The surface covered here belongs to a DUF493 domain-containing protein from Gammaproteobacteria, and it takes in several strands, part of a helix and the loops beside them. The target, which may be one domain of the full protein, reads: MSNDTLLEFPCEFPIKMMGKDTDEFHATARALVEKHTGPLDDTRIQTAQSRNGRFVSITVTVEAVSQQQLDAIYTDVSAHEAVLMAL

The binder is a nanobody that starts as: QVQLVESGGGSVQPGESLRLSCQASGRDFWIVTMAWYRQAPGKQRELVARIEGYYRTSYGDSAWGRFTISRDNTRNTVYLQMTSLNVEDTAVYYCNGRAKDIDDLPEEYEYWGRGTQVTVSS

Predicted complex (target, then binder):
């Protein structure tokens, strides 16, 4: 009940991750999503720095094909120590 | 720094539908959770619906089966679609948001809108 979704698949879905602004995090954020989607082109990835420049948000927009796919991505993303926050 | 603004309230007859909207605005905050609460005259404020992230929803007992919360995947706007309204649904409906400031983690802050009145009467 509490985890029911109103999404209609397939859909364009923005997966937003926050971490320290390092090459490692940029590579990790992309890899975590690509594990479940396959290769993504660079146009699907947007980045923005925090006000103080200490952190970066990375938004990976995917064509999500199922709730199960999204749940799997978020499980991996939320478990990774480099990902400080995810939406 | 986050501002929540509700809209879509009004007067309707029993059995009708209404859609509430809540627009979140602000810079450098991540809105982690959005929710609707309501408060009827003489009653305590109660949870109506909550959405965590972009798709994980939960509902209070009074809303189950009749109301649907959703969030716009491309912006910080949350909706409450209300159907089969009855007089017991008359209340001020409040938007609630929980947000994290990226540069102040792990702190999470709570924000409330001013509320929008929903009146169901024949």
């Amino acid at each position: 009940m509490s985890n029911d979704t109103l999404l209609e698949f397939p859909c364009e879905f923005p997966i937003k991750m926050m971490g320290k602004d390092t090459d490692e995090f940029h590579a990790t954020a992309r890899a975590l999503v690509e594990k479940h989607t396959g290769p993504l082109d660079d146009t699907r990835i947007q980045t923005a720095q925090s006000r103080n420049g200490r952190f970066v948000s990375i938004t990976v927009t995917v064509e999500a094909v199922s709730q199960q796919q999204l749940d799997a991505i978020y499980t991996d993303v939320s478990a990774h120590e480099a990902v400080l926050m995810a939406l | 720094q986050v501002q929540l603004v509700e809209s879509g309230g009004g007067s309707v007859q029993p059995g009708e539908s209404l859609r509430l909207s809540c627009q979140a605005s602000g810079r450098d905050f991540w809105i982690v959770t959005m929710a609707w609460y309501r408060q009827a005259p003489g009653k305590q404020r109660e949870l109506v619906a909550r959405i965590e992230g972009y798709y994980r929803t939960s509902y209070g007992d009074s809303a189950w089966g009749r109301f649907t919360i959703s969030r716009d995947n491309t912006r910080n706007t949350v909706y409450l679609q209300m159907t089969s309204l009855n007089v017991e649904d008359t209340a001020v409906y409040y938007c609630n948001g929980r947000a994290k400031d990226i540069d102040d983690l792990p702190e999470e802050y709570e924000y409330w809108g001013r509320g929008t009145q929903v009146t169901v009467s024949s």

The structures and binding effects all come from computation, not experiment. Numbering runs sequentially along each chain, with no antibody scheme. Each design makes substitutions in the baseline, the best binder so far, and only improvements carry forward.

Q: What happens when glycine 53 goes to tyrosine and tyrosine 54 to arginine, both in CDR2?

A: Predicted affinity increases greatly, giving a new baseline. The starting nanobody has no reliable docking position. Now its Tyr53 rests against the target's Phe13, Pro14, Lys16 and Leu87 and hydrogen bonds to the Pro14 backbone. Its Arg54 lies on the target's Tyr74 and forms a salt bridge with Asp71. Together, the ring and the charge plausibly anchor the loop.

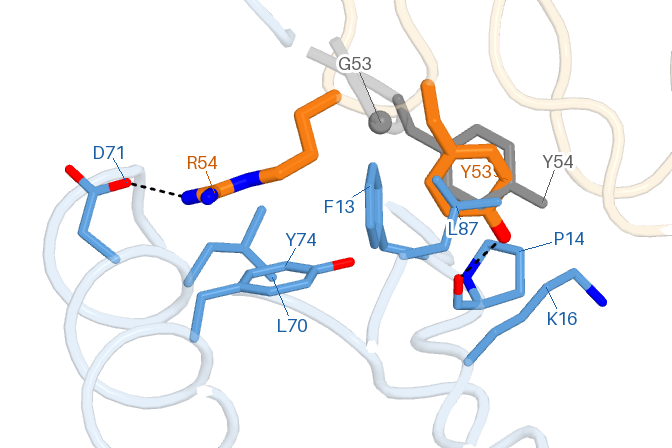
Glycine 53 to tyrosine and tyrosine 54 to arginine near the target's Phe13 and Asp71, with old side chains gray, new ones orange and target residues blue. Each close-up shows one of several predicted models, with close polar atoms joined by dashes; the description keeps to bonds found in a majority of the models.

Q: Further along CDR2, what about tyrosine 55 to histidine, arginine 56 to tyrosine and threonine 57 to proline?

A: The trio is predicted to boost binding and becomes the baseline. His55 moves the binder's backbone hydrogen bond from the target's Thr5 to Leu6. Where arginine touched only the target's Asp4, Tyr56 spans Asn3 to Thr5 and hydrogen bonds to Gln67. Pro57 trades threonine's hydrogen bonds for contact with the target's Leu6. The loop seems to fit this N-terminal stretch better, though the credit is shared.

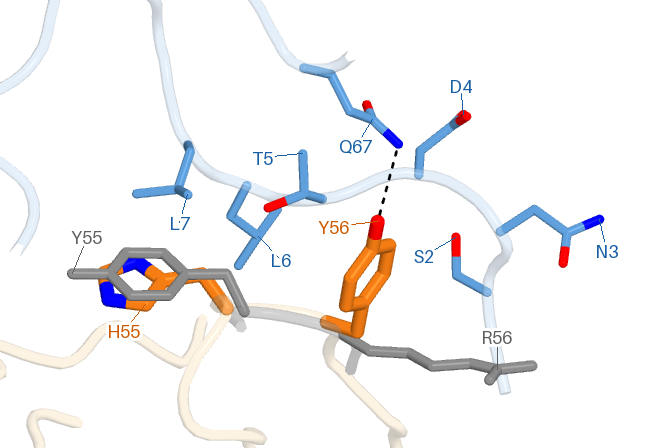
Tyrosine 55 to histidine and arginine 56 to tyrosine beside target residues Ser2 to Leu7 and Gln67.

Q: How do arginine 54 to tryptophan and tyrosine 56 to asparagine fare?

A: Computed binding goes down sharply. Tryptophan still touches the target's Phe13 and Tyr74 but cannot form a salt bridge with Asp71. Asparagine, perhaps too short, keeps none of Tyr56's contacts.

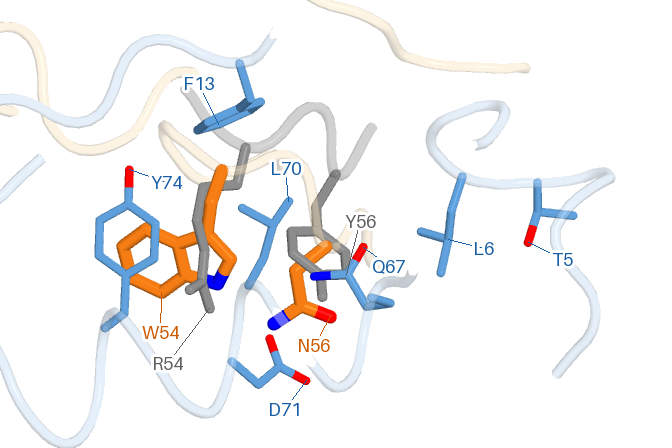
Arginine 54 to tryptophan and tyrosine 56 to asparagine, with the target's Phe13, Gln67, Asp71 and Tyr74.

Q: And aspartate 28 to tyrosine in CDR1, with glutamate 52 to arginine in CDR2?

A: This pair is expected to hurt. Tyr28 lies against the target's Ser50 and Arg51 but gives up aspartate's salt bridge to Arg51. Binder position 52 makes no lasting contact either way, though added positive charge could act indirectly.

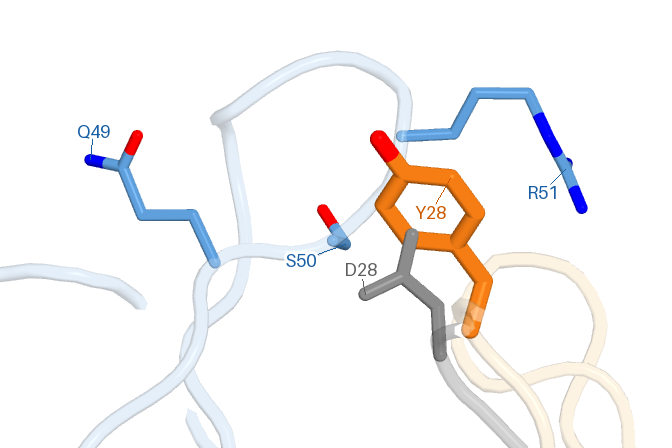
Aspartate 28 to tyrosine beside the target's Gln49, Ser50 and Arg51.

Q: What if tyrosine 53 returns to glycine and arginine 54 to tyrosine?

A: The reversal is predicted to destabilize the complex severely. The binder shifts, and Gly53 only grazes the target's Leu87. Tyr54 hydrogen bonds to the target's Gln67 and Asp71, which apparently cannot make up for the lost ring and salt bridge.

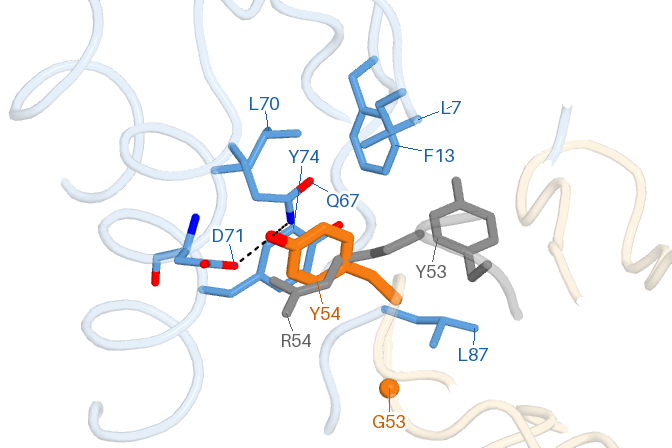
Arginine 54 to tyrosine and tyrosine 53 to glycine, with the target's Phe13, Asp71, Tyr74 and Leu87.

Q: What comes of isoleucine 31 to phenylalanine in CDR1 and aspartate 103 to glutamate in CDR3?

A: Predicted affinity increases, and this design becomes the baseline. Binder residue 31 just brushes the target's Leu87 in both forms. Glu103 keeps the hydrogen bond to the target's Ser50, lies against Asn52 and moves its salt bridge from the target's Arg51 to the target's Arg54. Its extra carbon may let it reach further across this basic loop, although the two substitutions are not tested separately.

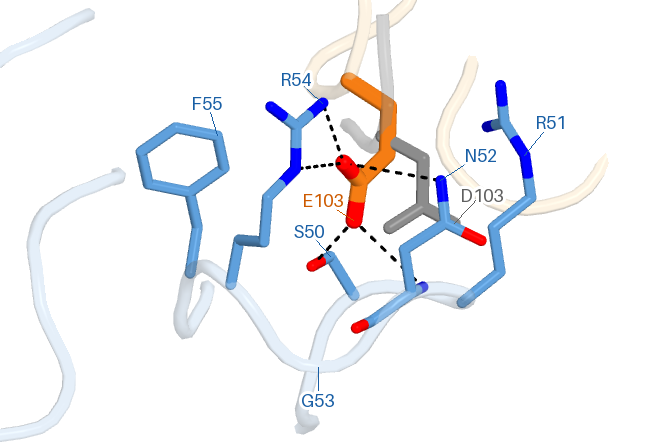
Aspartate 103 to glutamate against target residues Ser50 to Phe55.

Q: How about tyrosine 53 to glycine, histidine 55 to tyrosine and, in CDR3, proline 106 to glutamate?

A: Computed binding falls steeply. Gly53 loses nearly all the ring's contacts. Tyr55 leaves the target's Leu6 and Leu7 for the area around Asp71 and Tyr74, while the binder's Arg54 loses its salt bridge, suggesting a rearranged loop. Position 106 holds no steady contact before or after.

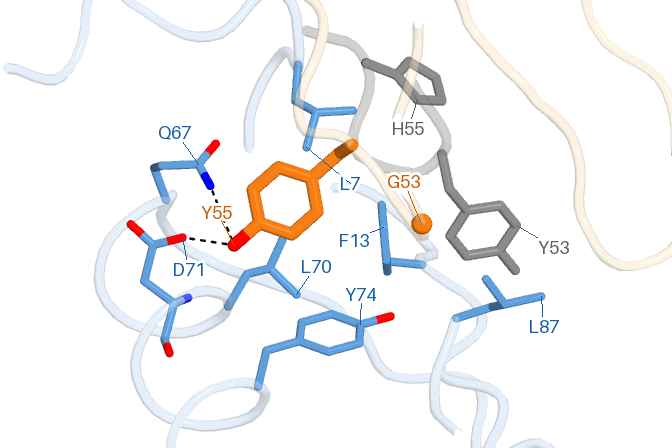
Histidine 55 to tyrosine and tyrosine 53 to glycine, with the target's Leu7, Phe13, Asp71 and Tyr74.

Q: What follows from phenylalanine 31 to proline, tyrosine 53 to glycine and tyrosine 56 to lysine?

A: These are predicted to diminish binding greatly. Pro31 settles against the target's Leu87, but the binder moves, and neither Gly53 nor Lys56 keeps a steady contact. Removing both rings probably leaves CDR2 with too little grip.

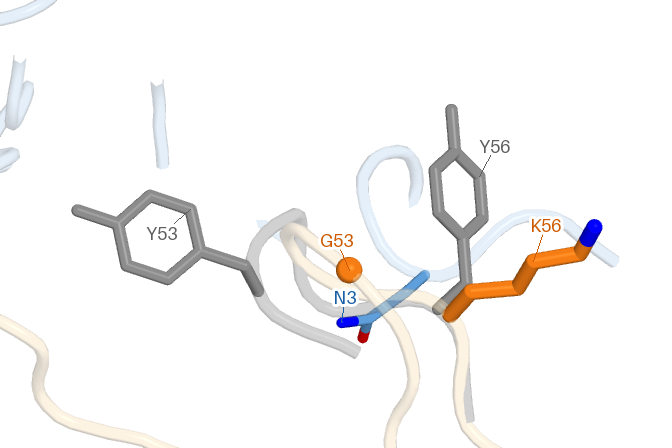
Tyrosine 56 to lysine and tyrosine 53 to glycine with the target's Asn3, the old binder laid onto the new pose.

Q: What do arginine 27 to tyrosine in CDR1, isoleucine 51 to valine in CDR2 and arginine 54 to lysine do?

A: Predicted affinity decreases by a wide margin. Lys54 preserves the salt bridge to the target's Asp71 but loses Phe13 and the backbone hydrogen bond to Thr5. Tyr27 adds contact with the target's Ser50, and Val51 skims Leu6 as isoleucine did. CDR3 contacts also change, so the cause is uncertain, but keeping the charge at 54 does not protect this design.

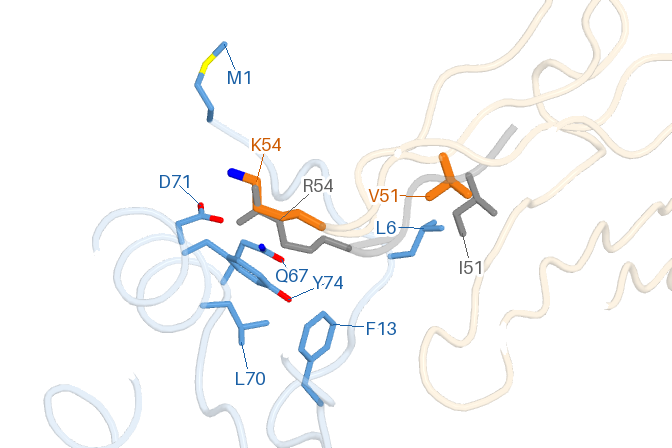
Arginine 54 to lysine and isoleucine 51 to valine, with the target's Leu6, Phe13, Asp71 and Tyr74.

Q: And isoleucine 51 to aspartate with isoleucine 102 to valine in CDR3?

A: The pair is expected to hurt badly, and no reliable docking position remains. Ile102 had rested on the target's Met18 and Ser50, while Ile51 hardly reached the target. Position 51 usually faces a nanobody's core, so a charge there might unsettle CDR2.

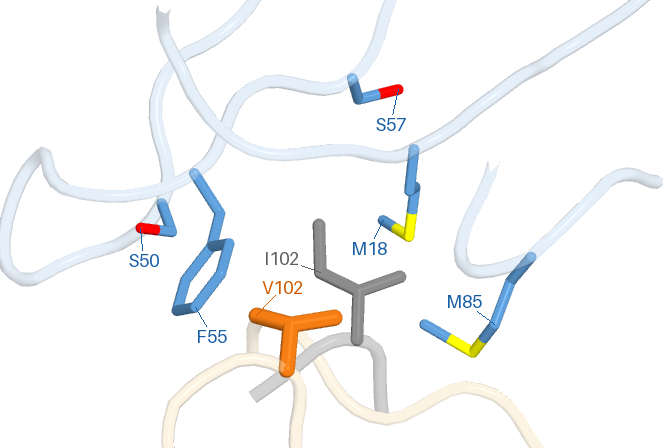
Isoleucine 102 to valine, with the target's Met18, Ser50, Phe55 and Met85.

Q: What about tyrosine 53 to phenylalanine, arginine 54 to leucine and, in CDR3, aspartate 101 to asparagine?

A: A large drop in computed binding follows. Lacking the hydroxyl, Phe53 loses the hydrogen bond to the target's Pro14 and sits against Tyr74 and Leu87. Leu54 and Asn101, both neutral, give up salt bridges to the target's Asp71 and Arg51, respectively. Any of these polar losses could contribute.

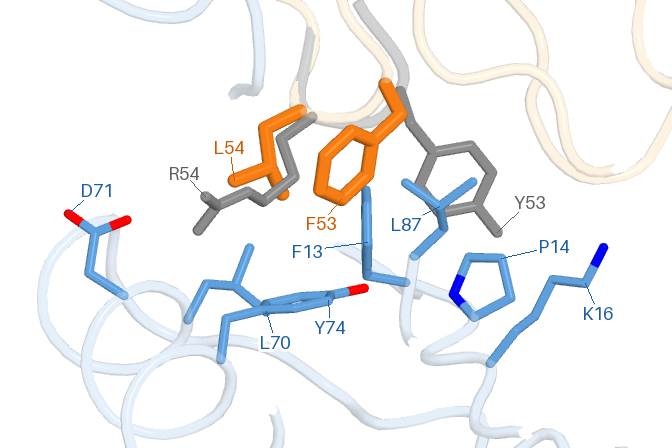
Arginine 54 to leucine and tyrosine 53 to phenylalanine, with the target's Pro14, Asp71, Tyr74 and Leu87.

Q: How does the binder take proline 57 to arginine, isoleucine 102 to valine and glutamate 103 to lysine?

A: The set is predicted to destabilize the complex markedly, and the binder shifts. Arg57 still touches the target's Leu6, but Val102 leaves Met18 and Ser50 for Ala48 and Ser57. Lys103 loses glutamate's hydrogen bonds and salt bridge, and its positive charge probably sits poorly beside the target's Arg51.

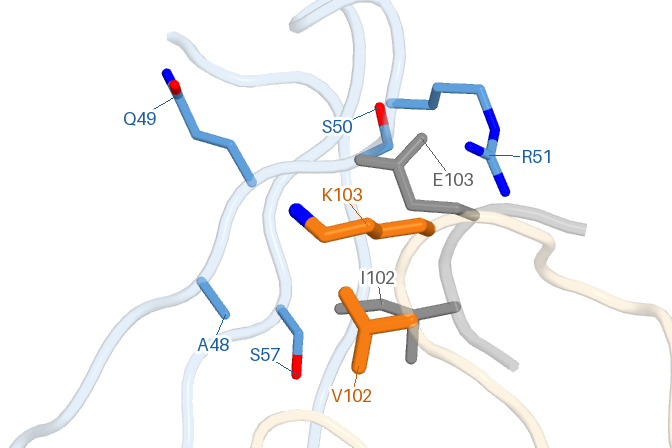
Glutamate 103 to lysine and isoleucine 102 to valine near the target's Ala48 to Arg51, the old binder laid onto the new pose.

Q: Suppose histidine 55 returns to tyrosine and tyrosine 56 to arginine?

A: Predicted affinity decreases sharply. Tyr55 keeps histidine's contacts and adds the target's Phe13. Arg56, however, scarcely reaches the target's Asn3 and loses Asp4, Thr5 and Gln67, making it the likelier cause.

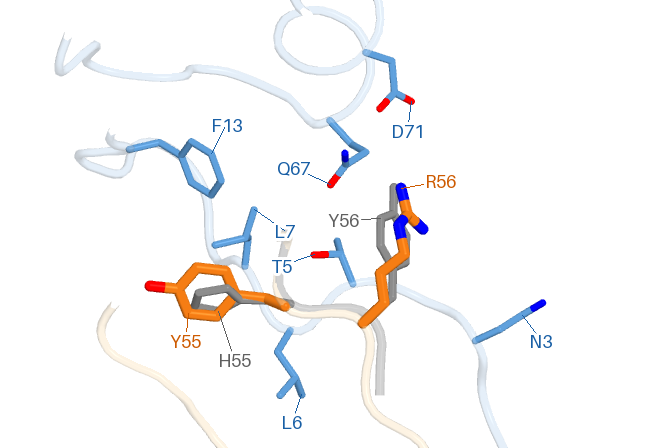
Tyrosine 56 to arginine and histidine 55 to tyrosine, with the target's Asn3, Leu6, Phe13 and Gln67.

Q: What results from aspartate 28 to glycine and, in CDR3, lysine 100 to alanine?

A: This is predicted to diminish binding substantially. Ala100 touches the target's Met85 as lysine did, but Gly28 loses all steady contact, including the salt bridge to the target's Arg51. The binder's nearby Trp30 also loses some packing, so aspartate may help position CDR1.

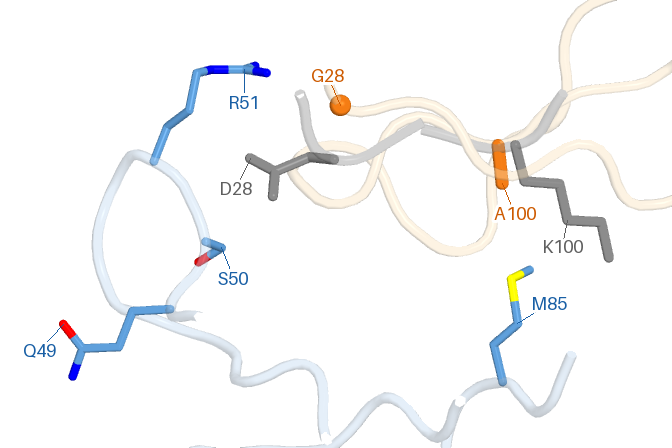
Aspartate 28 to glycine and lysine 100 to alanine, with the target's Ser50, Arg51 and Met85.

Q: And tyrosine 53 to glycine, tyrosine 56 to asparagine and glutamate 103 to aspartate?

A: Computed binding goes far down, with no dependable docking position left. An earlier baseline docks with Asp103, so the missing tyrosines, which gripped the target around Phe13 and Asp4, are the stronger suspects.

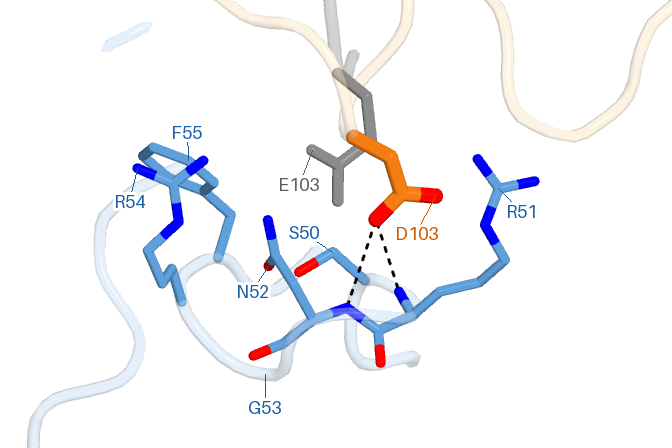
Glutamate 103 to aspartate, with target residues Ser50 to Phe55.

Q: What happens with arginine 54 to glutamine and, in CDR3, leucine 105 to glycine?

A: Predicted affinity stays about level, and the baseline stands. Gln54 retains contact with the target's Thr5, Phe13 and Tyr74, and swaps the Asp71 salt bridge for a hydrogen bond to Gln67, which the binder's Tyr56 gives up. Gly105 leaves the target's Met18 and barely reaches Met85. Neither the salt bridge nor the leucine appears essential, though opposing effects could cancel.

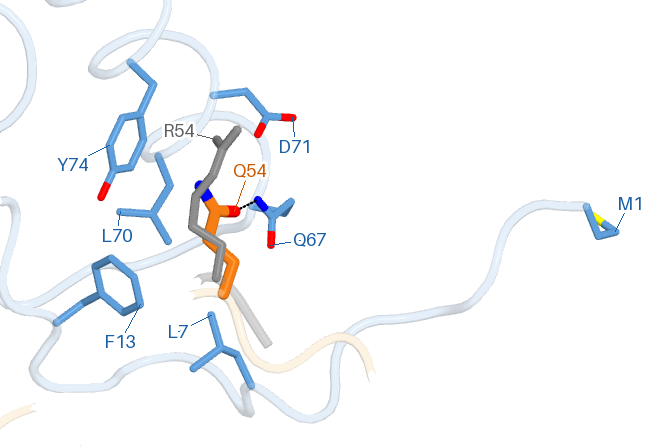
Arginine 54 to glutamine, with the target's Phe13, Gln67, Asp71 and Tyr74.

The best design overall is predicted to bind far better than the start. It carries Phe31, Tyr53, Arg54, His55, Tyr56, Pro57 and Glu103: QVQLVESGGGSVQPGESLRLSCQASGRDFWFVTMAWYRQAPGKQRELVARIEYRHYPSYGDSAWGRFTISRDNTRNTVYLQMTSLNVEDTAVYYCNGRAKDIEDLPEEYEYWGRGTQVTVSS

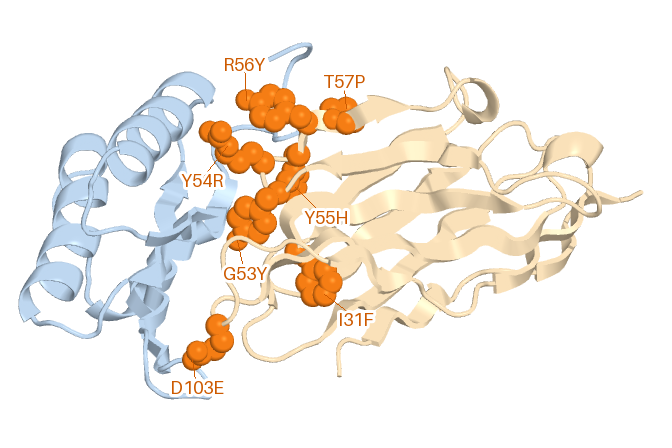
The whole final complex, with the target pale blue, the binder pale orange and side chains that differ from the start as orange spheres.

What does this target want? Since substitutions come in groups, individual preferences are inferred. In CDR2, the predictions favor tyrosine at 53, against the target's Phe13 and Pro14, and at 56, along Asn3 to Thr5. Binder position 54 suits arginine, or possibly glutamine, lying on the target's Phe13 and Tyr74 with a polar tip. The binder's His55 and Pro57 follow the target's Leu6.

The predictions also favor acidic side chains at binder positions 28, 101 and 103, facing the target's Arg51 and Arg54. The binder's Ile102 covers the target's Met18, as does Trp30, which is never varied and also spans Met85 to Leu87. The modelled results argue against removing either tyrosine, neutralizing or reversing the acidic residues, and putting a charge at binder position 51.